Scientist: The target is a ParB/Sulfiredoxin domain-containing protein from unclassified Caudoviricetes.

Target sequence: MLDPLTIDPKELGFSWVDETGKYRCWMTERMNRYAERYLKPIVIEVDHDYAKHIFRACGIEQHRLLRITPQVIAQRPVLYVELGDGSHKLVDGNHRYLKASLLGWKDVPAYLFKKKLADDFELDIPPHMNEKCKQHIPSFSGIR

Starting minibinder: MSDPQLFFEVMKKTVEIVKENPELSDETVIKKVEKAFDVKKILKKNGVKDPEKFFKILLFFIKSDDDDFKFKF

Here is the predicted structure of the unmutated complex.
Amino acid sequence: MLDPLTIDPKELGFSWVDETGKYRCWMTERMNRYAERYLKPIVIEVDHDYAKHIFRACGIEQHRLLRITPQVIAQRPVLYVELGDGSHKLVDGNHRYLKASLLGWKDVPAYLFKKKLADDFELDIPPHMNEKCKQHIPSFSGIR
Amino acid sequence: MSDPQLFFEVMKKTVEIVKENPELSDETVIKKVEKAFDVKKILKKNGVKDPEKFFKILLFFIKSDDDDFKFKF
């Protein structure tokens, strides 16, 4: 059995420990390629409470915020995943969402991955590997 | 200093004032930032249409009941 910790980091994307303590990971590069080819963007509301959470978790990274222009926000939809409980998670574009909030935008473009589709891009982490995977979460990818 | 860097410096100054003076009203914080920078010009050049709304949102982010927040640069 392959150790998930030996997976090429370039194949990993967004990682998050959910409220049940489960490590979750989506292959966001593949999701972006799929969405650009097969999905049409929708708009999602900018929730300033959610943006506050991003701000508090990530702080203000000068180099990322400097590179995110209004044009980038408008032209690069974020990745928005439906979870099993009907809630949603941003798995890509958290800094674009944060910047849009600071600019006073009411909504941003997004690609919606409904539960069944999102599951095709989620890594199947065996339960016994959960604690090892948690030790490798980058400090800025674990935004709730 | 470039326009995007000045946008960042406006945000940094705002955070510093609030952290050093947590009792100050939002209006007083904004006035102190406006004394240090040409805020309206900087914000408009960086895509902010409404400077008052920008500060309302930013101060909402900074002013939290969670005292564990640490500012990262």

Every structure here, and every gain, loss or tie, is a computational estimate rather than a measurement.

What does F61V+F71Y do to the binder?

Colleague: Predicted binding is far weaker. In the parent, the starting design, helix 4 sets Phe61 against the target's Ala51, Lys52, Phe55, Leu98 and Leu102, while loop residue Phe71 meets the target's Phe55 and Ile60. This candidate cannot be placed reliably. Valine probably underfills that largely hydrophobic pocket, though tyrosine's added hydroxyl may also hurt.

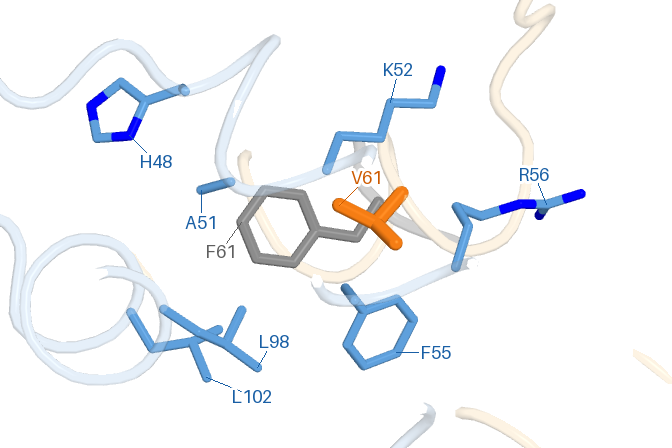
F61V laid onto the parent's pose near target Phe55, Leu98 and Leu102, with the old side chain gray, the new one orange and target residues blue. The close-ups each come from a single predicted structure, whose polar contacts are dashed; only those that persist from model to model count as bonds in the text.

Scientist: What about I57N+F61L?

Colleague: It comes out far behind in the prediction, with no dependable binding mode. The parent's Ile57, a helical turn from Phe61, rests against the target's His48, Ser101 and Leu102. Asparagine brings a polar amide to that spot and leucine removes the neighboring ring, so both plausibly erode the same hydrophobic patch.

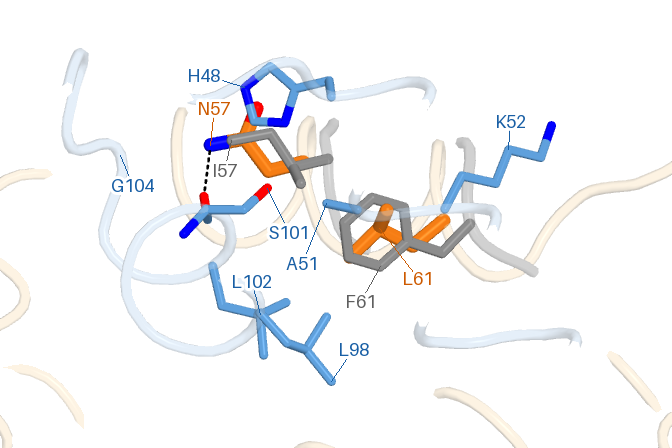
I57N and F61L near target His48, Leu98, Ser101 and Leu102.

Scientist: And F69R+K72M?

Colleague: Predicted binding is about the same, so the parent stays. In the binder's tail, Phe69 lies against target Phe55 and Arg56, and Lys72 grazes Gly59 and Ile60. Neither replacement keeps a lasting contact. The pose shifts, taking binder Phe8 and Met11 off target Ile60 and breaking binder Lys53's hydrogen bond to target Gly104. These losses don't explain the tie, but the ring at 69 seems dispensable.

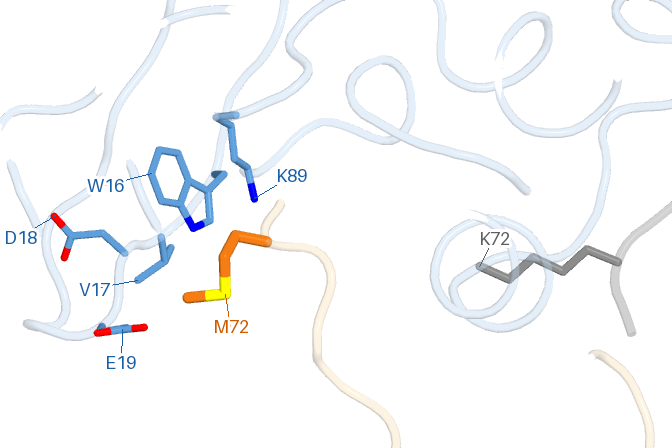
K72M, with the old binder laid onto the new pose, near target Trp16, Val17, Asp18, Glu19 and Lys89.

Scientist: How does F54T+F69L fare?

Colleague: It is expected to be a much weaker binder, and its position on the target is uncertain. The parent's Phe54, on helix 4, covers the target's Leu102, which small, polar threonine would do poorly. Since position 69 tolerates arginine in the previous candidate, I suspect F54T more, though it isn't isolated.

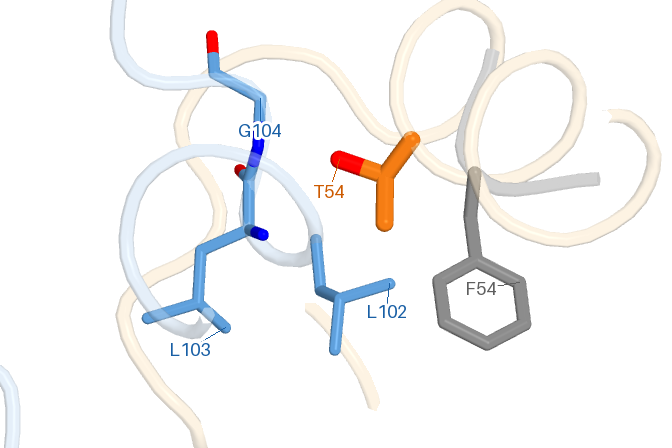
F54T beside target Leu102, Leu103 and Gly104.

Scientist: What happens with F54R+S64T?

Colleague: The pair is predicted to destabilize the complex severely, leaving no credible pose. Arginine is long, but its charged tip is a poor substitute for a ring against target Leu102. The parent's Ser64 only brushes target Lys52 and Arg56, although a branched threonine could also disturb that loop.

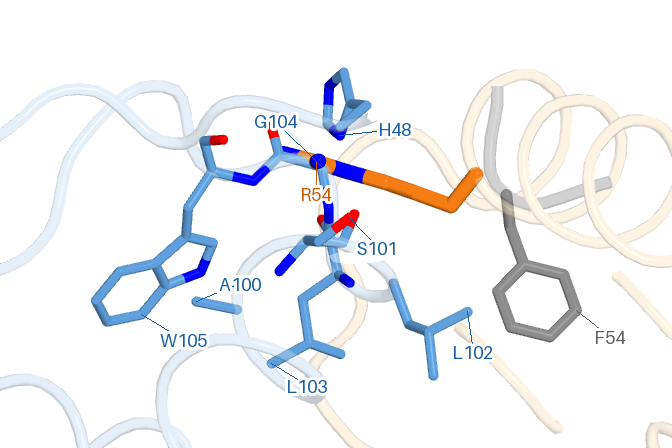
F54R laid onto the parent's pose near target Ser101, Leu102 and Trp105.

Scientist: And P4S+F61I?

Colleague: Predicted binding is much weaker, and the binder finds no settled placement. The parent's Pro4, in helix 1, sits against target Leu66, where serine offers less nonpolar surface. Isoleucine keeps position 61 hydrophobic, but probably cannot span the pocket between target Phe55 and Leu102 as a flat ring does.

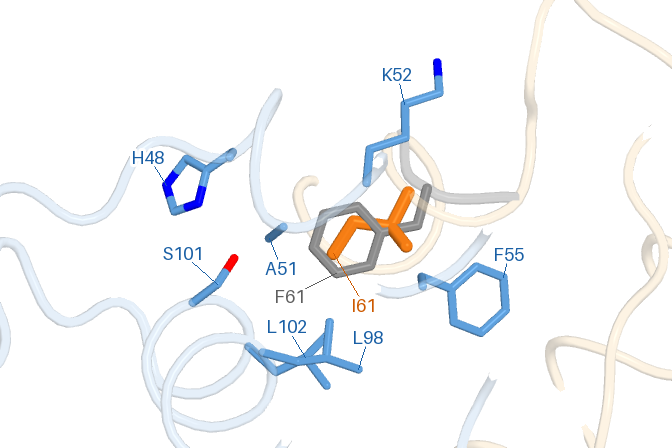
F61I among target Ala51, Lys52, Phe55, Leu98 and Leu102.

Scientist: What does F54I+D66S+K72R give?

Colleague: It falls far behind in the prediction, without a trustworthy pose. Isoleucine changes the shape presented to target Leu102. The parent's Asp66 has a hydrogen bond to target Arg56 involving backbone, which serine might upset by altering the loop, while Lys72 is peripheral. Hydrophobicity alone may not suffice at 54, but the other edits blur that reading.

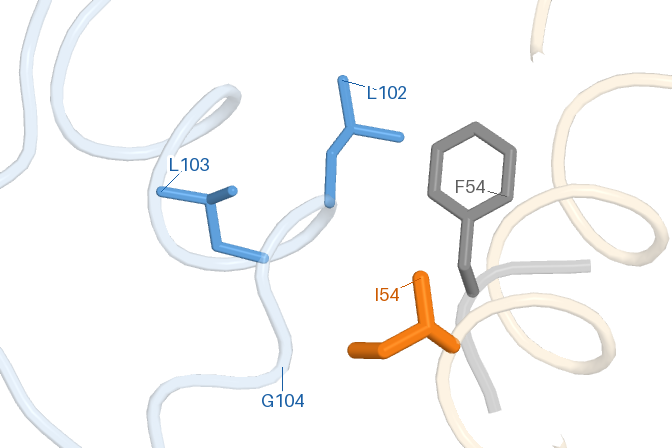
F54I next to target Leu102, Leu103 and Gly104.

Scientist: How about F54Y+I57A?

Colleague: This candidate is expected to be a far weaker binder, and no reliable arrangement emerges. Tyrosine keeps the ring by target Leu102 but adds a hydroxyl. Alanine removes most of the side chain that meets target His48, Ser101 and Leu102. That gap could account for the loss, so tyrosine's own effect is unclear.

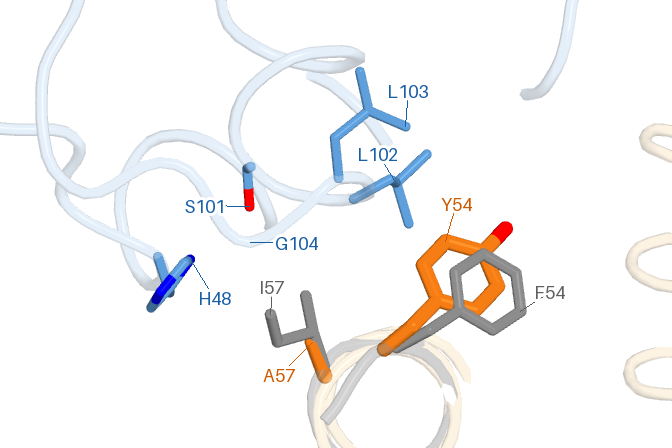
F54Y and I57A laid onto the parent's pose near target His48, Ser101 and Leu102.

Scientist: What about F8L+D68N?

Colleague: Predicted binding is stronger, and this becomes the parent. On helix 1, Phe8 contacts the target's Ile60 and Gln62, whereas Leu8 keeps Gln62 and reaches Leu66. Binder Met11 also leaves Ile60. In the tail, Asp68 has no stable partner, and Asn68 just grazes target Arg56. Leucine may nest better against Leu66, though both edits could contribute.

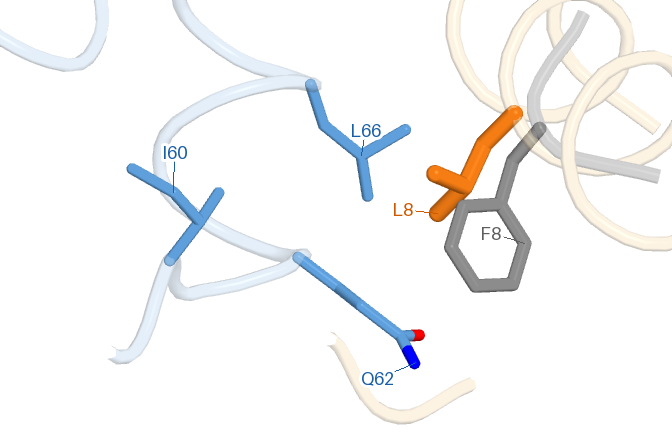
F8L with target Ile60, Gln62 and Leu66.

Scientist: And F61L+F69Y on that parent?

Colleague: They are predicted to destabilize the complex greatly. Leu61 still meets target Ala51, Lys52, Phe55 and Leu102, but loses Leu98 and the backbone hydrogen bond to Arg56. Tyr69 gives up a faint touch on Arg56, and binder Lys53 loses its bond to target Gly104. This suggests that leucine is too short to fill the pocket.

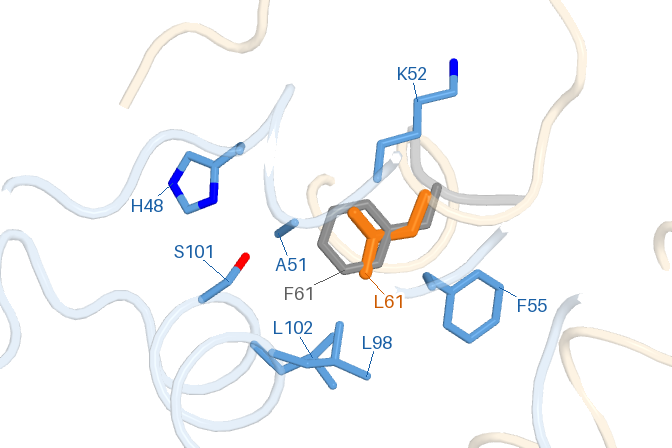
F61L among target Ala51, Lys52, Phe55, Leu98 and Leu102.

Scientist: What does L8F+K40E do?

Colleague: It comes out behind in the prediction. The restored Phe8 returns to target Ile60 and Gln62, abandoning Leu66. Binder position 40, on helix 3, has no persistent target contact with either charge. That supports leucine at 8, although the charge reversal could act indirectly.

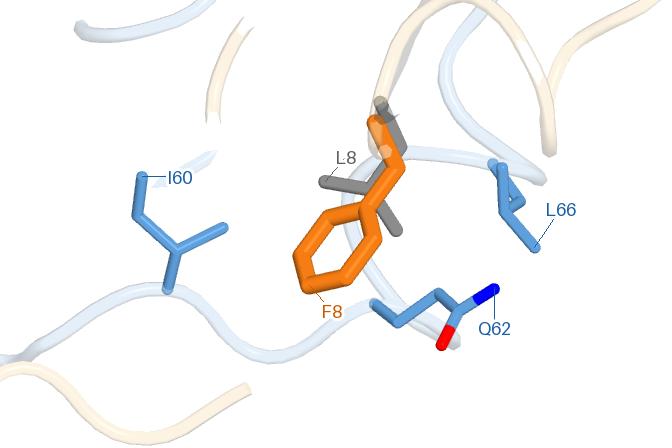
L8F with target Ile60, Gln62 and Leu66.

Scientist: How does V10I+E52K+K53L fare?

Colleague: It is expected to be a stronger binder, and all three edits carry forward. Binder positions 10 and 52 make no sustained target contact before or after. Leu53 only skims target Gly104, losing Lys53's hydrogen bond to that backbone, and binder Pro4 leaves target Leu66. The contacts don't explain the gain, though isoleucine and leucine might help the binder's own helices.

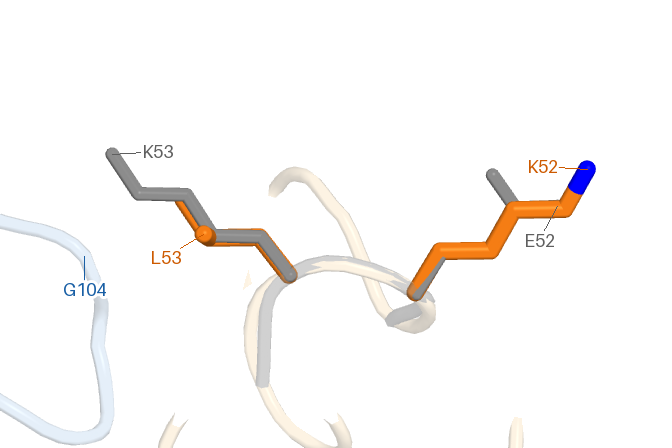
E52K and K53L with target Gly104.

Scientist: And F7T+N68E?

Colleague: Predicted binding is far weaker, with no well-defined pose. The parent's Phe7, on helix 1, leans on target Lys99, whose hydrocarbon stem can support a ring. Threonine probably cannot reach as far. Asn68 only brushes target Arg56 and Ala57, but glutamate's share of the loss can't be separated.

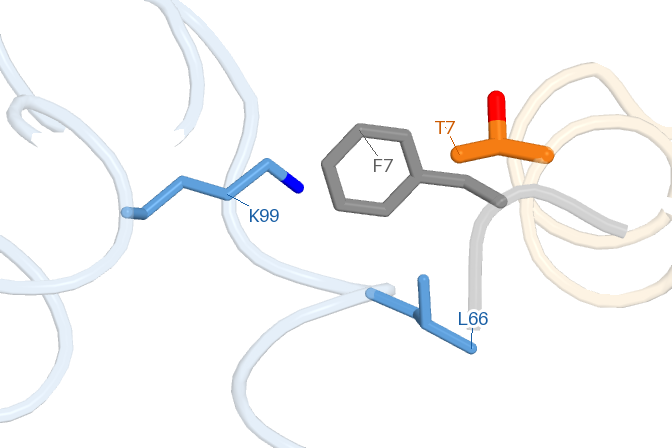
F7T near target Leu66 and Lys99.

Scientist: What happens with K12N+S64D?

Colleague: It comes out about level in the prediction, so neither edit is kept. Binder Asp64 forms a salt bridge with target Arg56, where serine simply rests against it. However, Asn12 loses Lys12's hydrogen bond to target Gln62. Binder Asp66 and Lys70 also lose backbone hydrogen bonds with Arg56, and Lys70 leaves target Ala57. The gains and losses may cancel.

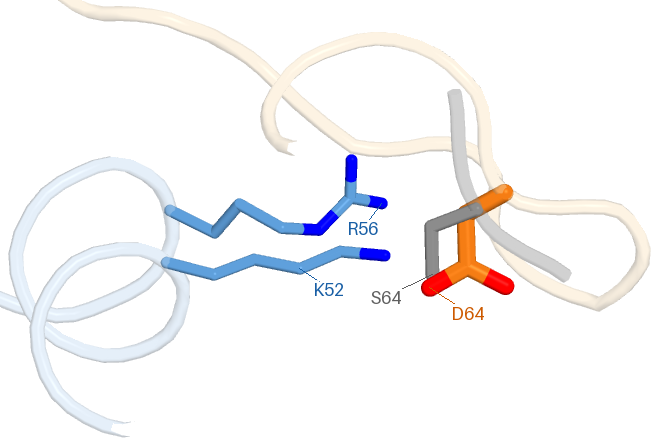
S64D beside target Lys52 and Arg56.

Scientist: What about D3Y+N68S?

Colleague: The pair is predicted to stabilize the complex, making this the parent. Binder position 3 has no firm target contact either way, and Ser68, like asparagine, only grazes target Arg56. Elsewhere, binder Phe69 leaves target Phe55 and Arg56, and Lys70 loses its backbone bond to Arg56. In exchange, binder Phe71 gains Arg56, Phe73 gains Phe55, and Pro4 regains target Leu66. The benefit may come from this rearranged packing.

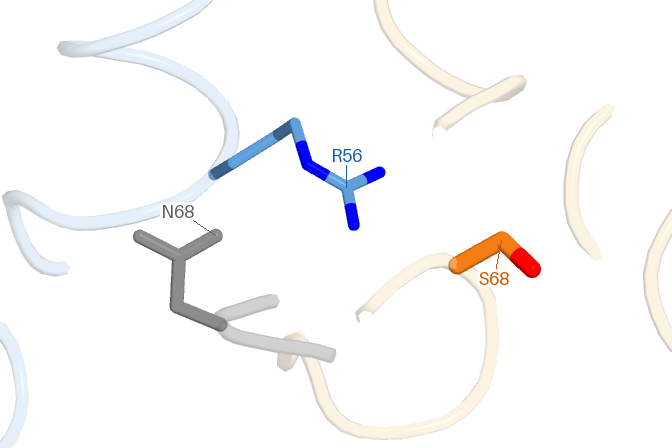
N68S near target Arg56, with the old binder laid onto the new pose.

Scientist: And K63I+F71T?

Colleague: This is expected to be a much weaker binder, and it has no convincing placement. The parent's Lys63 makes a backbone hydrogen bond with target Lys52, and branched isoleucine could distort that loop. Threonine at 71 removes the ring lying against target Phe55 and Arg56. Either could be costly.

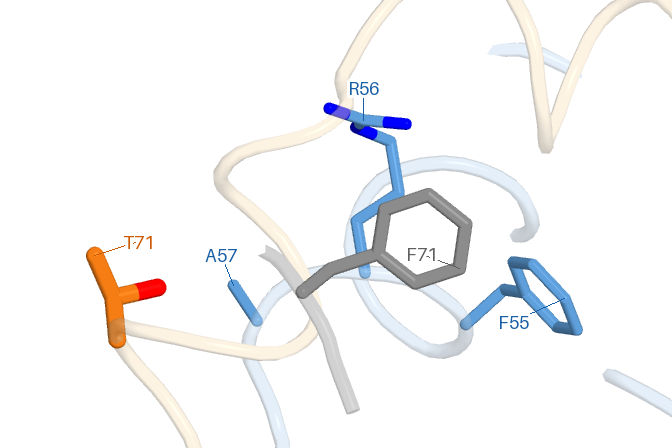
F71T laid onto the parent's pose near target Phe55, Arg56 and Ala57.

Scientist: How does Q5L+F71H do?

Colleague: Predicted binding is weaker. Binder Leu5 contacts target Leu66 just as Gln5 does. His71, smaller and more polar than phenylalanine, loses target Phe55 and only skims Arg56. Binder Ser68 gains a backbone hydrogen bond to Arg56, but that apparently doesn't make up for the lost packing.

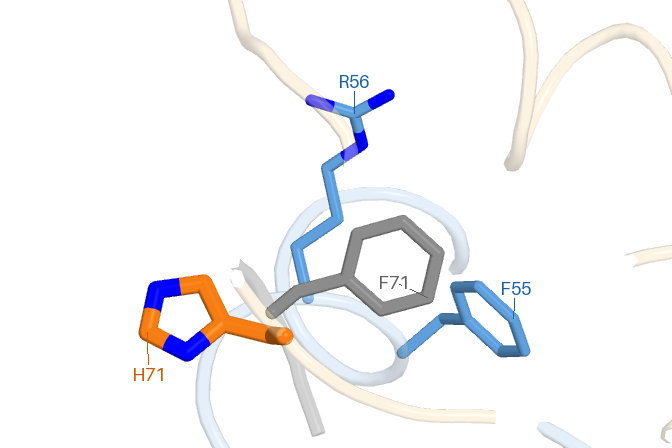
F71H with target Phe55 and Arg56.

Scientist: Which design is best overall?

Colleague: The one carrying D3Y+F8L+V10I+E52K+K53L+D68S, with position 68 changed by way of asparagine. It comes out far ahead of the start in the prediction, and its interface is modelled with confidence.

Final sequence: MSYPQLFLEIMKKTVEIVKENPELSDETVIKKVEKAFDVKKILKKNGVKDPKLFFKILLFFIKSDDDSFKFKF

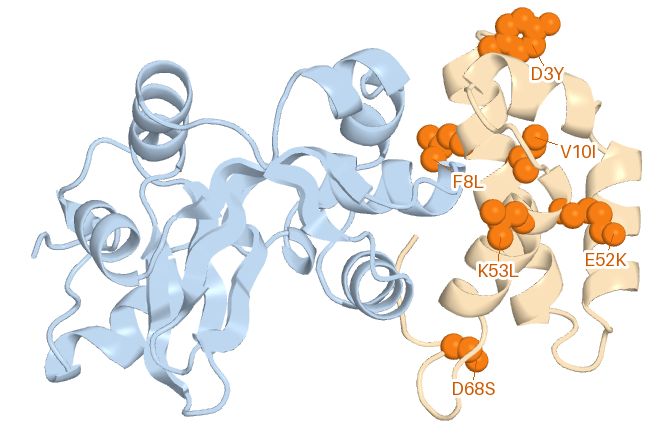
The whole final complex, with the target pale blue, the binder pale orange and side chains that differ from the start as orange spheres.

Scientist: So what does this target want from a binder?

Colleague: The predictions favor a hydrophobic face on helix 4 covering the target's Phe55, Leu98 and Leu102. Binder Phe61 is central, with Phe54 and Ile57 alongside. Every candidate replacing one of these falls far behind in the prediction, although always with other edits present. Binder Leu58, Phe60 and Ile62 complete that face but are never varied.

On helix 1, the predictions favor Phe7 against target Lys99 and leucine at 8 against Gln62 and Leu66, with binder Pro4 and Gln5 also on Leu66. Binder residues 60 to 63 make backbone hydrogen bonds with target Lys52 and Arg56. In the tail, phenylalanine is favored at 71, sharing target Phe55 with binder Phe73, while position 69 appears more tolerant.

They argue against smaller aliphatic side chains at 61, replacing Phe54, and small or polar residues at 7, 57 and 71. An added salt bridge or hydrogen bond brings no predicted gain here when other contacts are lost along with it.